# Reading an antibody interface on a VRR-NUC domain-containing protein

The target is a VRR-NUC domain-containing protein, possibly just one domain of it, and the binder is an antibody Fv.

Target sequence: MASGFQNRIKREYEKKGYKVIKLAKTNANGITDLMCLKDGKSIFIESKEANDSLKELQKYRIDELKALGFDAFCLQDGKGRVYG

Starting design: VH: QVQLVQSGAEVKKPGSSVKVSCKASGGTLGDYLVGWVRQAPGQGLEWVGSVIADYGMINYARKFQGRVTITADKSSNIAYMELTSLRFEDTAVYYCARDLDIYTDDGDPELTLTMAVWGQGTTVTVSS VL: QSALTQPPSASGSPGQSVTISCTGTYNDDVDIDKISWYQQHAGKVPKLMIFEVNQRASGVPDRFSGSKSGNTASLTVSGLQAEDEADYYCSSVNIFSLRLVFGGGTKLTVL

Here is the predicted structure of the unmutated complex.
């Protein structure tokens, strides 16, 4: 079965030495899809397929994580970093 | 099958420190969550702190902040918990535990953030 | 006081079903708690029974099951056996802080 864009992001960060945890299975509303751990820090990544859009609640959660000192952003297939 | 073997019982004076070791065999520690949990006589389980050593993630319960240091040595496959400024209420059995081995559909290991494999416990008695 | 509240005791007769509750305090807009259940016989080390709300750990009989509704997780033991007499603890992890908490424990007595 072909991997989605989220799995491609996961593999790319694993190659960079991150431990990648998928949050979707346990996700509360609006939080990002991935949490990446390295060197005592957490990065939160929302993934969007090419024809999807970033919702206002998801923008709010990314802003909230950044205010708490975490790196957080949205990647969209074919467009790169589109928010955060 | 991973097994965790802890160092032996300790009797300590108030104000001193204790360092408990937890050695893994049949598996690794560094890329998994390793937790430390204590249980005072007749009491419930209390989380002390956790580490994911290969990724530098270290977290302590607020009650122990400033008195506990949790480390792991990847090369020896041993985790440590050191508790300082010991008090009578620190008398407890101290357990180490490691996260479960689970693999995704893609065959990649996954972190479940649970404590699936437990050491035998180390009794620490604080007595004057 | 624990952020996860369990009844201090529960009981049942052999063959019956018993349900142990674990109720959390919700205090933010994100709920990513992972609920696990641990069994501890007197004088023994704890054993993971259920993780991720309803997944049985390896070797755990299917008469142990977990569920969650709202802010309450439940462990159900069906076909109760004498060997099920033990203390039971729920736990949760905050995915952002990676901090864990245990419930206060429930002593299950088989009558």
């Amino acid at each position: 079965m072909a991997s989605g864009f989220q799995n491609r992001i996961k593999r790319e960060y694993e190659k960079k030495g991150y431990k990648v945890i998928k949050l979707a299975k346990t996700n509360a509303n609006g939080i990002t899809d991935l949490m990446c751990l390295k060197d005592g820090k957490s990065i939160f990544i929302e993934s969007k397929e090419a024809n999807d859009s970033l919702k206002e609640l998801q923008k709010y959660r990314i802003d909230e994580l950044k205010a708490l000192g975490f790196d957080a952003f949205c990647l969209q297939d074919g467009k790169g970093r589109v928010y955060g | 099958q991973v097994q965790l073997v802890q160092s032996g019982a300790e009797v300590k004076k108030p104000g001193s420190s204790v360092k408990v070791s937890c050695k893994a065999s049949g598996g690794t520690l560094g890329d998994y969550l390793v937790g430390w949990v204590r249980q005072a006589p007749g009491q419930g389980l209390e989380w002390v702190g956790s580490v994911i050593a290969d990724y530098g993630m270290i977290n302590y319960a607020r009650k122990f902040q400033g008195r506990v240091t949790i480390t792991a040595d990847k090369s020896s496959n041993i985790a440590y918990m050191e508790l300082t400024s010991l008090r009578f209420e620190d008398t407890a059995v101290y357990y180490c535990a490691r996260d479960l081995d689970i693999y995704t559909d893609d065959g990649d290991p996954e972190l479940t953030l649970t404590m699936a494999v437990w050491g035998q416990g180390t009794t620490v008695t604080v007595s004057s | 006081q624990s952020a996860l509240t369990q009844p201090p005791s529960a009981s049942g007769s052999p063959g019956q079903s018993v349900t142990i509750s674990c109720t959390g305090t919700y205090n933010d807009d994100v709920d990513i708690d992972k609920i696990s259940w641990y069994q501890q016989h007197a004088g023994k080390v704890p054993k993971l029974m259920i993780f991720e709300v309803n997944q049985r750990a390896s070797g755990v009989p299917d008469r142990f099951s977990g569920s969650k509704s709202g802010n309450t997780a439940s462990l159900t033991v069906s076909g109760l056996q004498a060997e099920d007499e033990a203390d039971y603890y729920c736990s949760s992890v905050n995915i952002f802080s990676l901090r864990l908490v245990f419930g206060g424990g429930t002593k299950l007595t088989v009558l």

None of these binders has been made or tested, and every structure and binding effect is a computed prediction. The prefixes H: and L: mark the antibody's heavy and light chains, each numbered sequentially; residues without a prefix belong to the target.

In the starting design, H:Tyr55 of CDR-H2 rests against Tyr18, Lys19 and Leu37, while its backbone hydrogen-bonds to that of the loop residues Asp39 and Gly40. H:Met57 lies against Leu37 and Gly40, and H:Leu111 of CDR-H3 meets Ile21. From CDR-L3, L:Ile95 contacts Leu23 and Met35, and L:Phe96 contacts Ile31, Phe44 and Leu65.

Each mutant is built from and compared with the reference, the best design so far.

## The hydrophobic contacts

H:Leu111 sits on Ile21, in a target strand. What does the larger ring of H:L111Y do?

Prediction: affinity decreases. The mutant has no reliable modelled pose, so crowding by the ring is only a possible explanation.

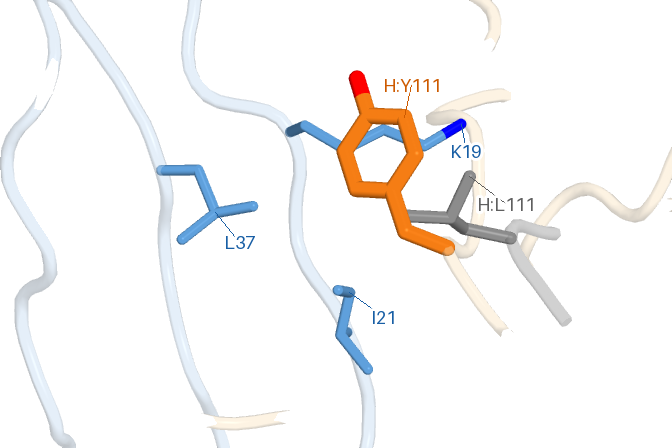
H:L111Y is overlaid on the earlier pose near Lys19, Ile21 and Leu37, with the old side chain gray, the new one orange and target residues blue. Dashes in these pictures mark polar contacts in a single prediction; the text follows the consensus of the predictions, so the two can differ.

L:I95L rearranges the branching of the side chain against Leu23 and Met35. Does its shape matter?

Prediction: affinity is about the same, and the reference stays. Leucine only grazes those residues, along with Ile31 and Phe44, while H:Met57 picks up Lys41 and L:Phe96 picks up Phe70. Either hydrophobic shape seems acceptable.

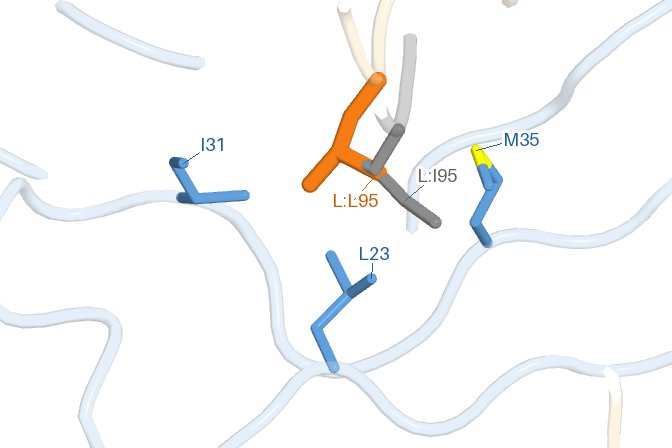
L:I95L is shown with Leu23, Ile31 and Met35.

H:Y55V shrinks the residue against Tyr18, Lys19 and Leu37, while L:D31F replaces a CDR-L1 aspartate that brushes Thr26 and Asn27. How does the pair fare?

Prediction: a loss, with no dependable pose. Removing the tyrosine's broad surface is a plausible cause, but the two effects cannot be separated.

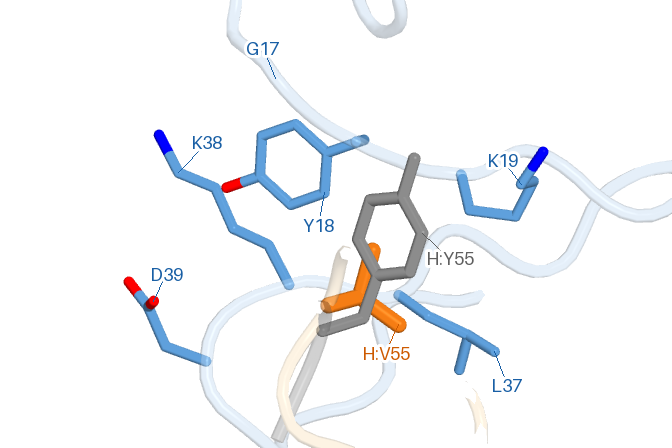
H:Y55V is shown with Tyr18, Lys19, Leu37 and Asp39.

## CDR-L1 beside Asn27

L:Ile32 just reaches the loop residue Asn27. What follows from making it small and polar with L:I32S?

Prediction: no clear change. Serine makes no lasting target contact, and elsewhere H:Gly56 forms a backbone hydrogen bond with Gly40. The isoleucine apparently contributes little in this pose.

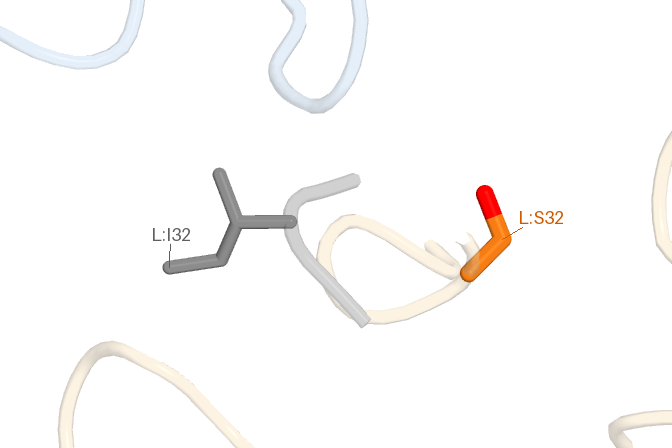
L:I32S is shown with the old binder overlaid on the new pose and no target residue close enough to draw.

Its neighbor L:Asp33 has no stable contact with the target. Can L:D33L make a difference?

Prediction: the mutant comes out ahead and becomes the reference. Leucine lightly touches Asn27, and H:Met57 gains contact with Lys41. These small changes do not readily explain the result; removing a charge may alter how the loop sits.

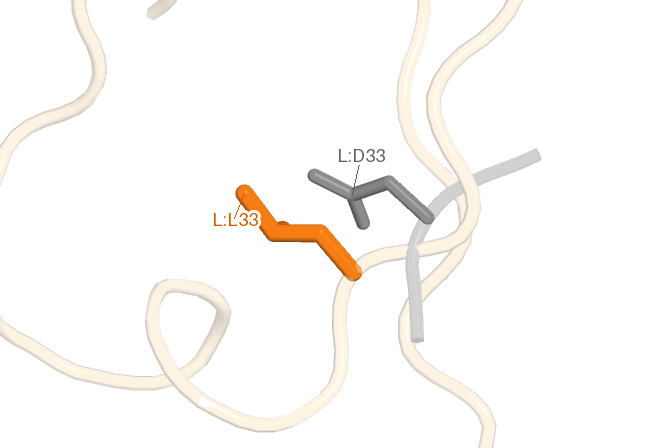
L:D33L is shown with no target residue close enough to draw.

L:Ile32 still skims Asn27 in this reference. What about a negative charge there, L:I32D?

Prediction: affinity holds roughly level. Like serine, aspartate finds no steady partner, and the mutation is not kept.

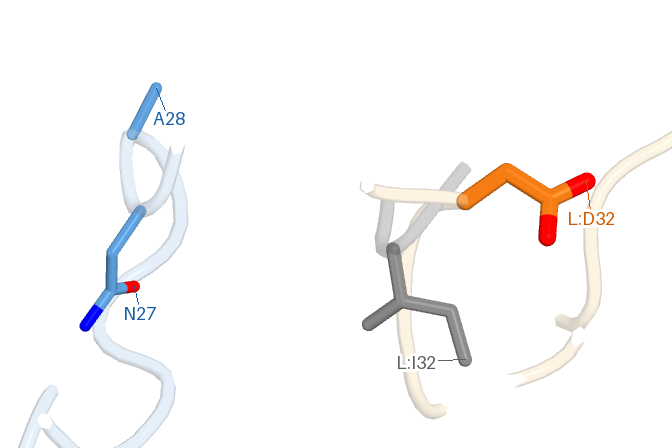
L:I32D is shown with Asn27 and Ala28.

## The heavy-chain loops and the target strand

H:Asp108 of CDR-H3 forms a salt bridge with Lys10, on a target helix. What happens when H:D108G removes the side chain?

Prediction: little change, so the reference stands. The bridge disappears and the pose shifts: H:Glu110 pairs with Lys22 and H:Leu113 meets Ile21, while H:Met57 leaves Lys41. The new contacts may compensate, or the bridge may be worth little.

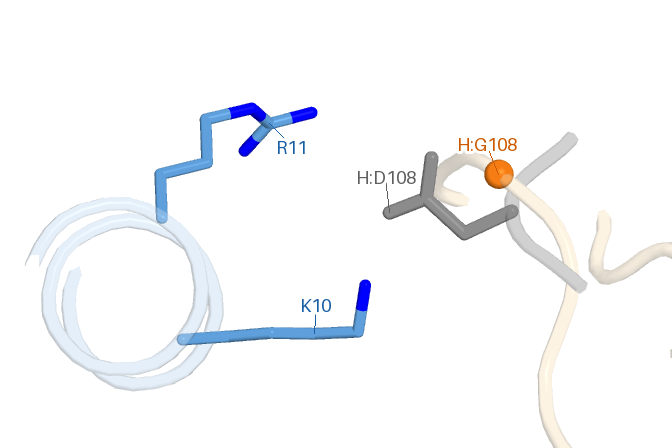
H:D108G is shown with Lys10 and Arg11.

H:Y55H puts a smaller, more polar ring against Tyr18, Lys19 and Leu37. Can histidine stand in for tyrosine?

Prediction: affinity is lower. The binder adopts a different pose, with histidine against Met1 and away from the Asp39–Gly40 backbone. This suggests that the tyrosine helps fix the binder's position.

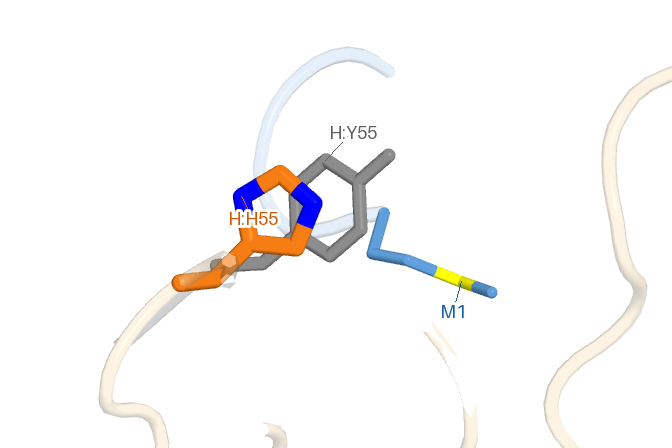
H:Y55H is shown near Met1, with the old binder overlaid on the new pose.

H:Glu110 makes only glancing contact with Lys22. What comes of H:E110N, which shortens the side chain and removes its charge?

Prediction: a large gain, making this the reference. Asparagine lies against Lys22 and hydrogen-bonds to its backbone. H:Asp31 also gains a backbone hydrogen bond to Lys19, and L:Leu98 meets Met35. A short amide, able to donate and accept hydrogen bonds, probably suits the strand's exposed backbone.

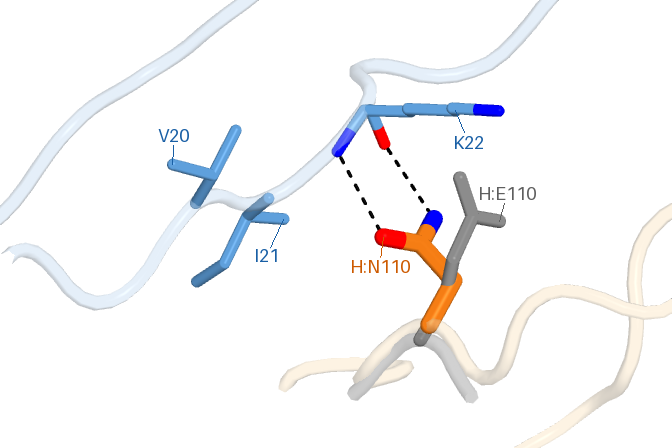
H:E110N is shown with Val20, Ile21 and Lys22.

H:Y55F takes the hydroxyl off the ring against Tyr18 and Lys19, and H:D105E lengthens a residue that grazes Lys25. Are these conservative changes tolerated together?

Prediction: the pair falls behind. Phenylalanine keeps Tyr18 and Lys19 and adds Gly17, but the Gly40 backbone bond passes to H:Gly56. H:Glu105 reaches Met1. Elsewhere, H:Met57 trades Lys41 for Lys38, L:Phe96 loses Ile31, and L:Asp29 approaches the like-charged Glu64. The cost may come from this wider rearrangement, and neither mutation is isolated.

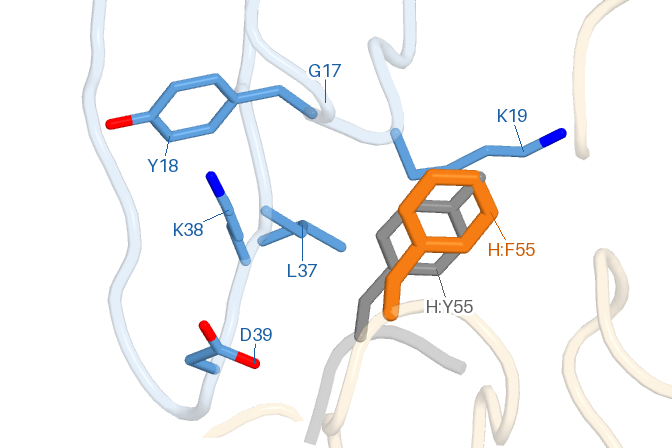
H:Y55F is shown with Gly17, Tyr18, Lys19 and Asp39.

## The light chain and the Arg61 helix

By now L:Ile32 rests on the target's Ile31, while L:Phe96 contacts Ile31, Glu64, Leu65, Leu68 and Phe70. What if L:I32Y adds one ring and L:F96V removes another?

Prediction: affinity increases, and both mutations enter the reference. Tyrosine lies against Ile31, Arg61 and Glu64 and hydrogen-bonds to Glu64, while valine sits against Phe44, Leu65 and Phe70. L:Asp29 and L:Asp31 both form salt bridges with Arg61, although L:Asp29 also nears Glu64. The H:Asp31 bond to Lys19 and the L:Leu98 contact with Met35 are lost. Valine may make room for tyrosine at the helix, but the credit belongs to the pair.

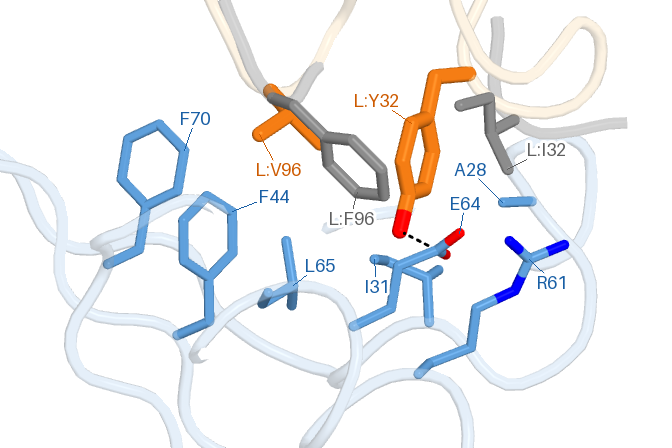
L:I32Y and L:F96V are shown with Ile31, Phe44, Arg61, Glu64, Leu65 and Phe70.

## CDR-H3 at Lys22

H:D31L replaces a CDR-H1 residue that brushes Lys19, and H:N110D puts a charge on the residue bonded to the Lys22 backbone. What is their joint effect?

Prediction: affinity is lower. Leucine has no stable contact, and aspartate gives up Lys22 and merely grazes Lys19, though H:Pro109 gains a backbone hydrogen bond to Lys19. The missing Lys22 bond is a likely contributor.

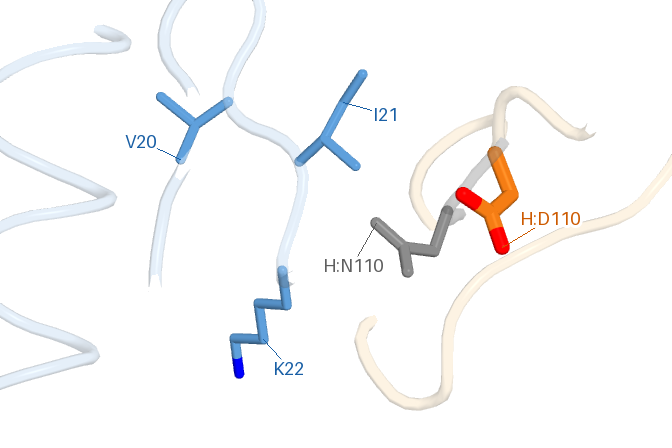
H:N110D is shown with Val20, Ile21 and Lys22.

H:Asn110 both lies against Lys22 and bonds to its backbone. Will a nonpolar side chain of similar size, H:N110L, serve?

Prediction: a large loss. Leucine scarcely reaches Lys22, and H:Leu111 loses contact with Lys19. Its side chain cannot hydrogen-bond, which suggests that filling the space is not enough.

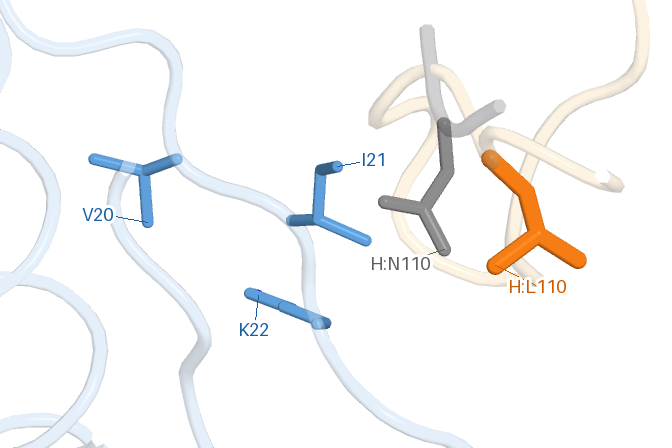
H:N110L is shown with Val20, Ile21 and Lys22.

H:N110D alone keeps the shape of the residue bonded to Lys22 but turns its amide into a carboxylate. How does that suit a lysine-rich surface?

Prediction: this mutant comes out behind. Aspartate forms a salt bridge with Lys25 but loses the Lys22 backbone bond. Glutamate, leucine and aspartate all lack asparagine's side-chain hydrogen-bond donor, which may be why each does worse in the prediction.

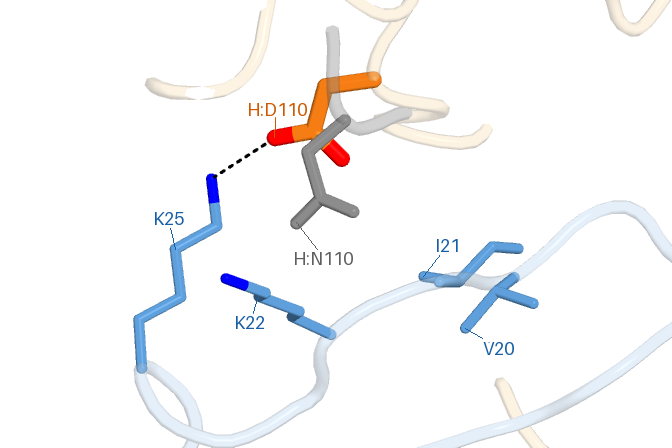
H:N110D is shown with Val20, Ile21, Lys22 and Lys25.

## CDR-L1 and the charged rim

L:Y32M replaces the ring that contacts Ile31, Arg61 and Glu64, and L:I95S shrinks a residue now only brushing Met35. Where does this leave the design?

Prediction: affinity decreases sharply. Methionine finds no lasting contact, and serine skims Leu23 and Met35. L:Asp29 and L:Asp31 lose their Arg61 salt bridges, and L:Asp29 moves away from Glu64, while H:Thr104 meets Lys22. The tyrosine probably holds CDR-L1 against the helix, though L:I95S may share the blame.

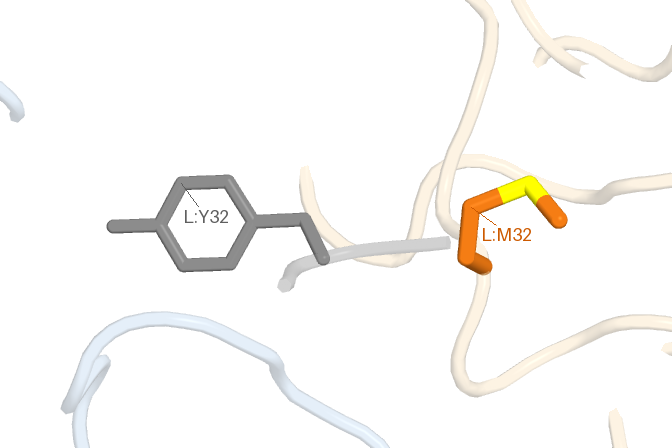
L:Y32M is shown with the old binder overlaid on the new pose and no target residue close enough to draw.

H:Asp108 now makes only slight contact with Lys10. Does neutralizing it with H:D108Q matter?

Prediction: affinity is essentially unchanged, and the reference stays. Glutamine touches Lys10 just as lightly, and H:Asp31 regains its backbone bond to Lys19. As with glycine, the charge appears dispensable.

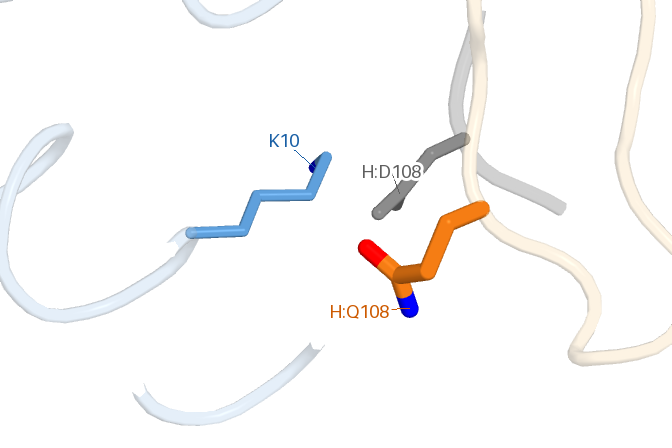
H:D108Q is shown with Lys10.

H:D105E alters a residue that currently has no steady contact, while L:D29S removes a charge that pairs with Arg61 but lies near Glu64. What is the balance?

Prediction: about even, so neither is kept. Glutamate remains unengaged, serine only grazes Arg61, and H:Asp106 loses a salt bridge with Lys22. Relief from the Glu64 repulsion may offset the lost attractions.

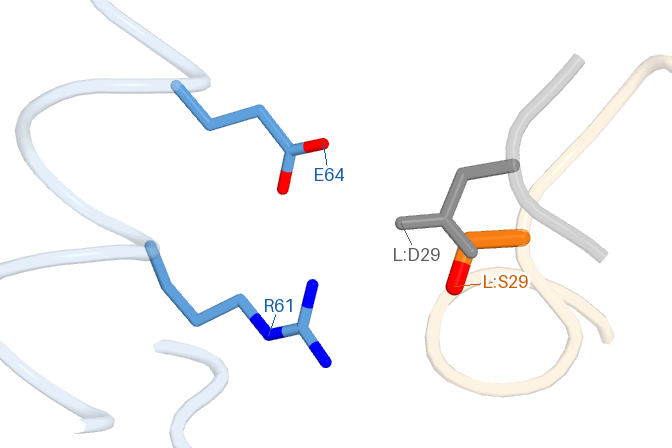
L:D29S is shown with Arg61 and Glu64.

L:Asp31 sits against Ala28 and Arg61 and forms a salt bridge with the arginine. What does the longer reach of L:D31E bring?

Prediction: no appreciable change, leaving the reference in place. Glutamate loses the bridge and only brushes Ala28, while H:Asp31 bonds to Lys19 again. This salt bridge, too, seems individually expendable.

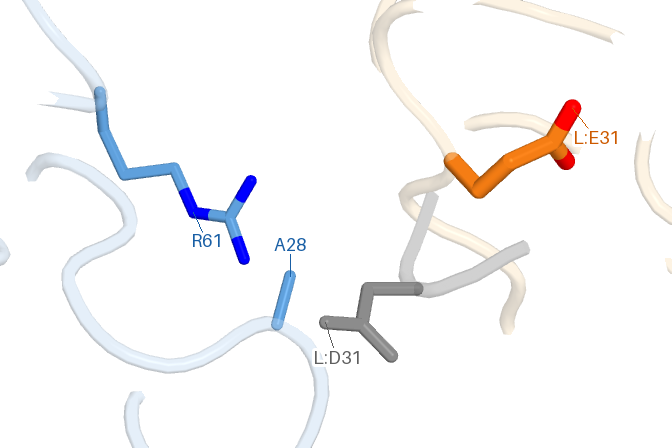
L:D31E is shown with Ala28 and Arg61.

## What the target wants from a binder

The best design carries H:E110N, L:I32Y, L:D33L and L:F96V. Its predicted affinity is far higher than that of the starting design, and its interface is modelled with confidence.

Final design: VH: QVQLVQSGAEVKKPGSSVKVSCKASGGTLGDYLVGWVRQAPGQGLEWVGSVIADYGMINYARKFQGRVTITADKSSNIAYMELTSLRFEDTAVYYCARDLDIYTDDGDPNLTLTMAVWGQGTTVTVSS VL: QSALTQPPSASGSPGQSVTISCTGTYNDDVDYLKISWYQQHAGKVPKLMIFEVNQRASGVPDRFSGSKSGNTASLTVSGLQAEDEADYYCSSVNIVSLRLVFGGGTKLTVL

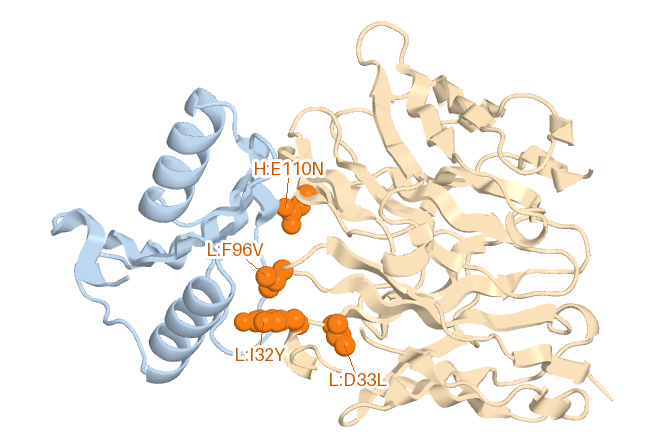
The final complex is shown with the target pale blue, the binder pale orange and side chains that differ from the start as orange spheres.

Along the target strand from Tyr18 to Lys22, the predictions favor a short, neutral amide, H:Asn110, bonded to the Lys22 backbone. Beside it they favor the aliphatic H:Leu111 against Lys19 and Ile21. H:Tyr55 covers Tyr18, Lys19 and Leu37 and pairs its backbone with Asp39 and Gly40, with H:Met57 alongside.

At the Arg61 helix, they favor L:Tyr32, whose ring and hydroxyl suit Ile31, Arg61 and Glu64, together with the small hydrophobic L:Val96 against Phe44, Leu65 and Phe70. Leucine is preferred to aspartate at L:33, for reasons the contacts leave unclear.

Salt bridges appear more negotiable: designs that give up those made by H:Asp106, H:Asp108, L:Asp29 or L:Asp31 can keep about the same predicted affinity. The predictions argue against an acidic or nonpolar residue at H:110, tyrosine at H:111 and histidine at H:55. Every paired change that removes H:Tyr55 or L:Tyr32 also lowers predicted affinity, so both tyrosines are best kept.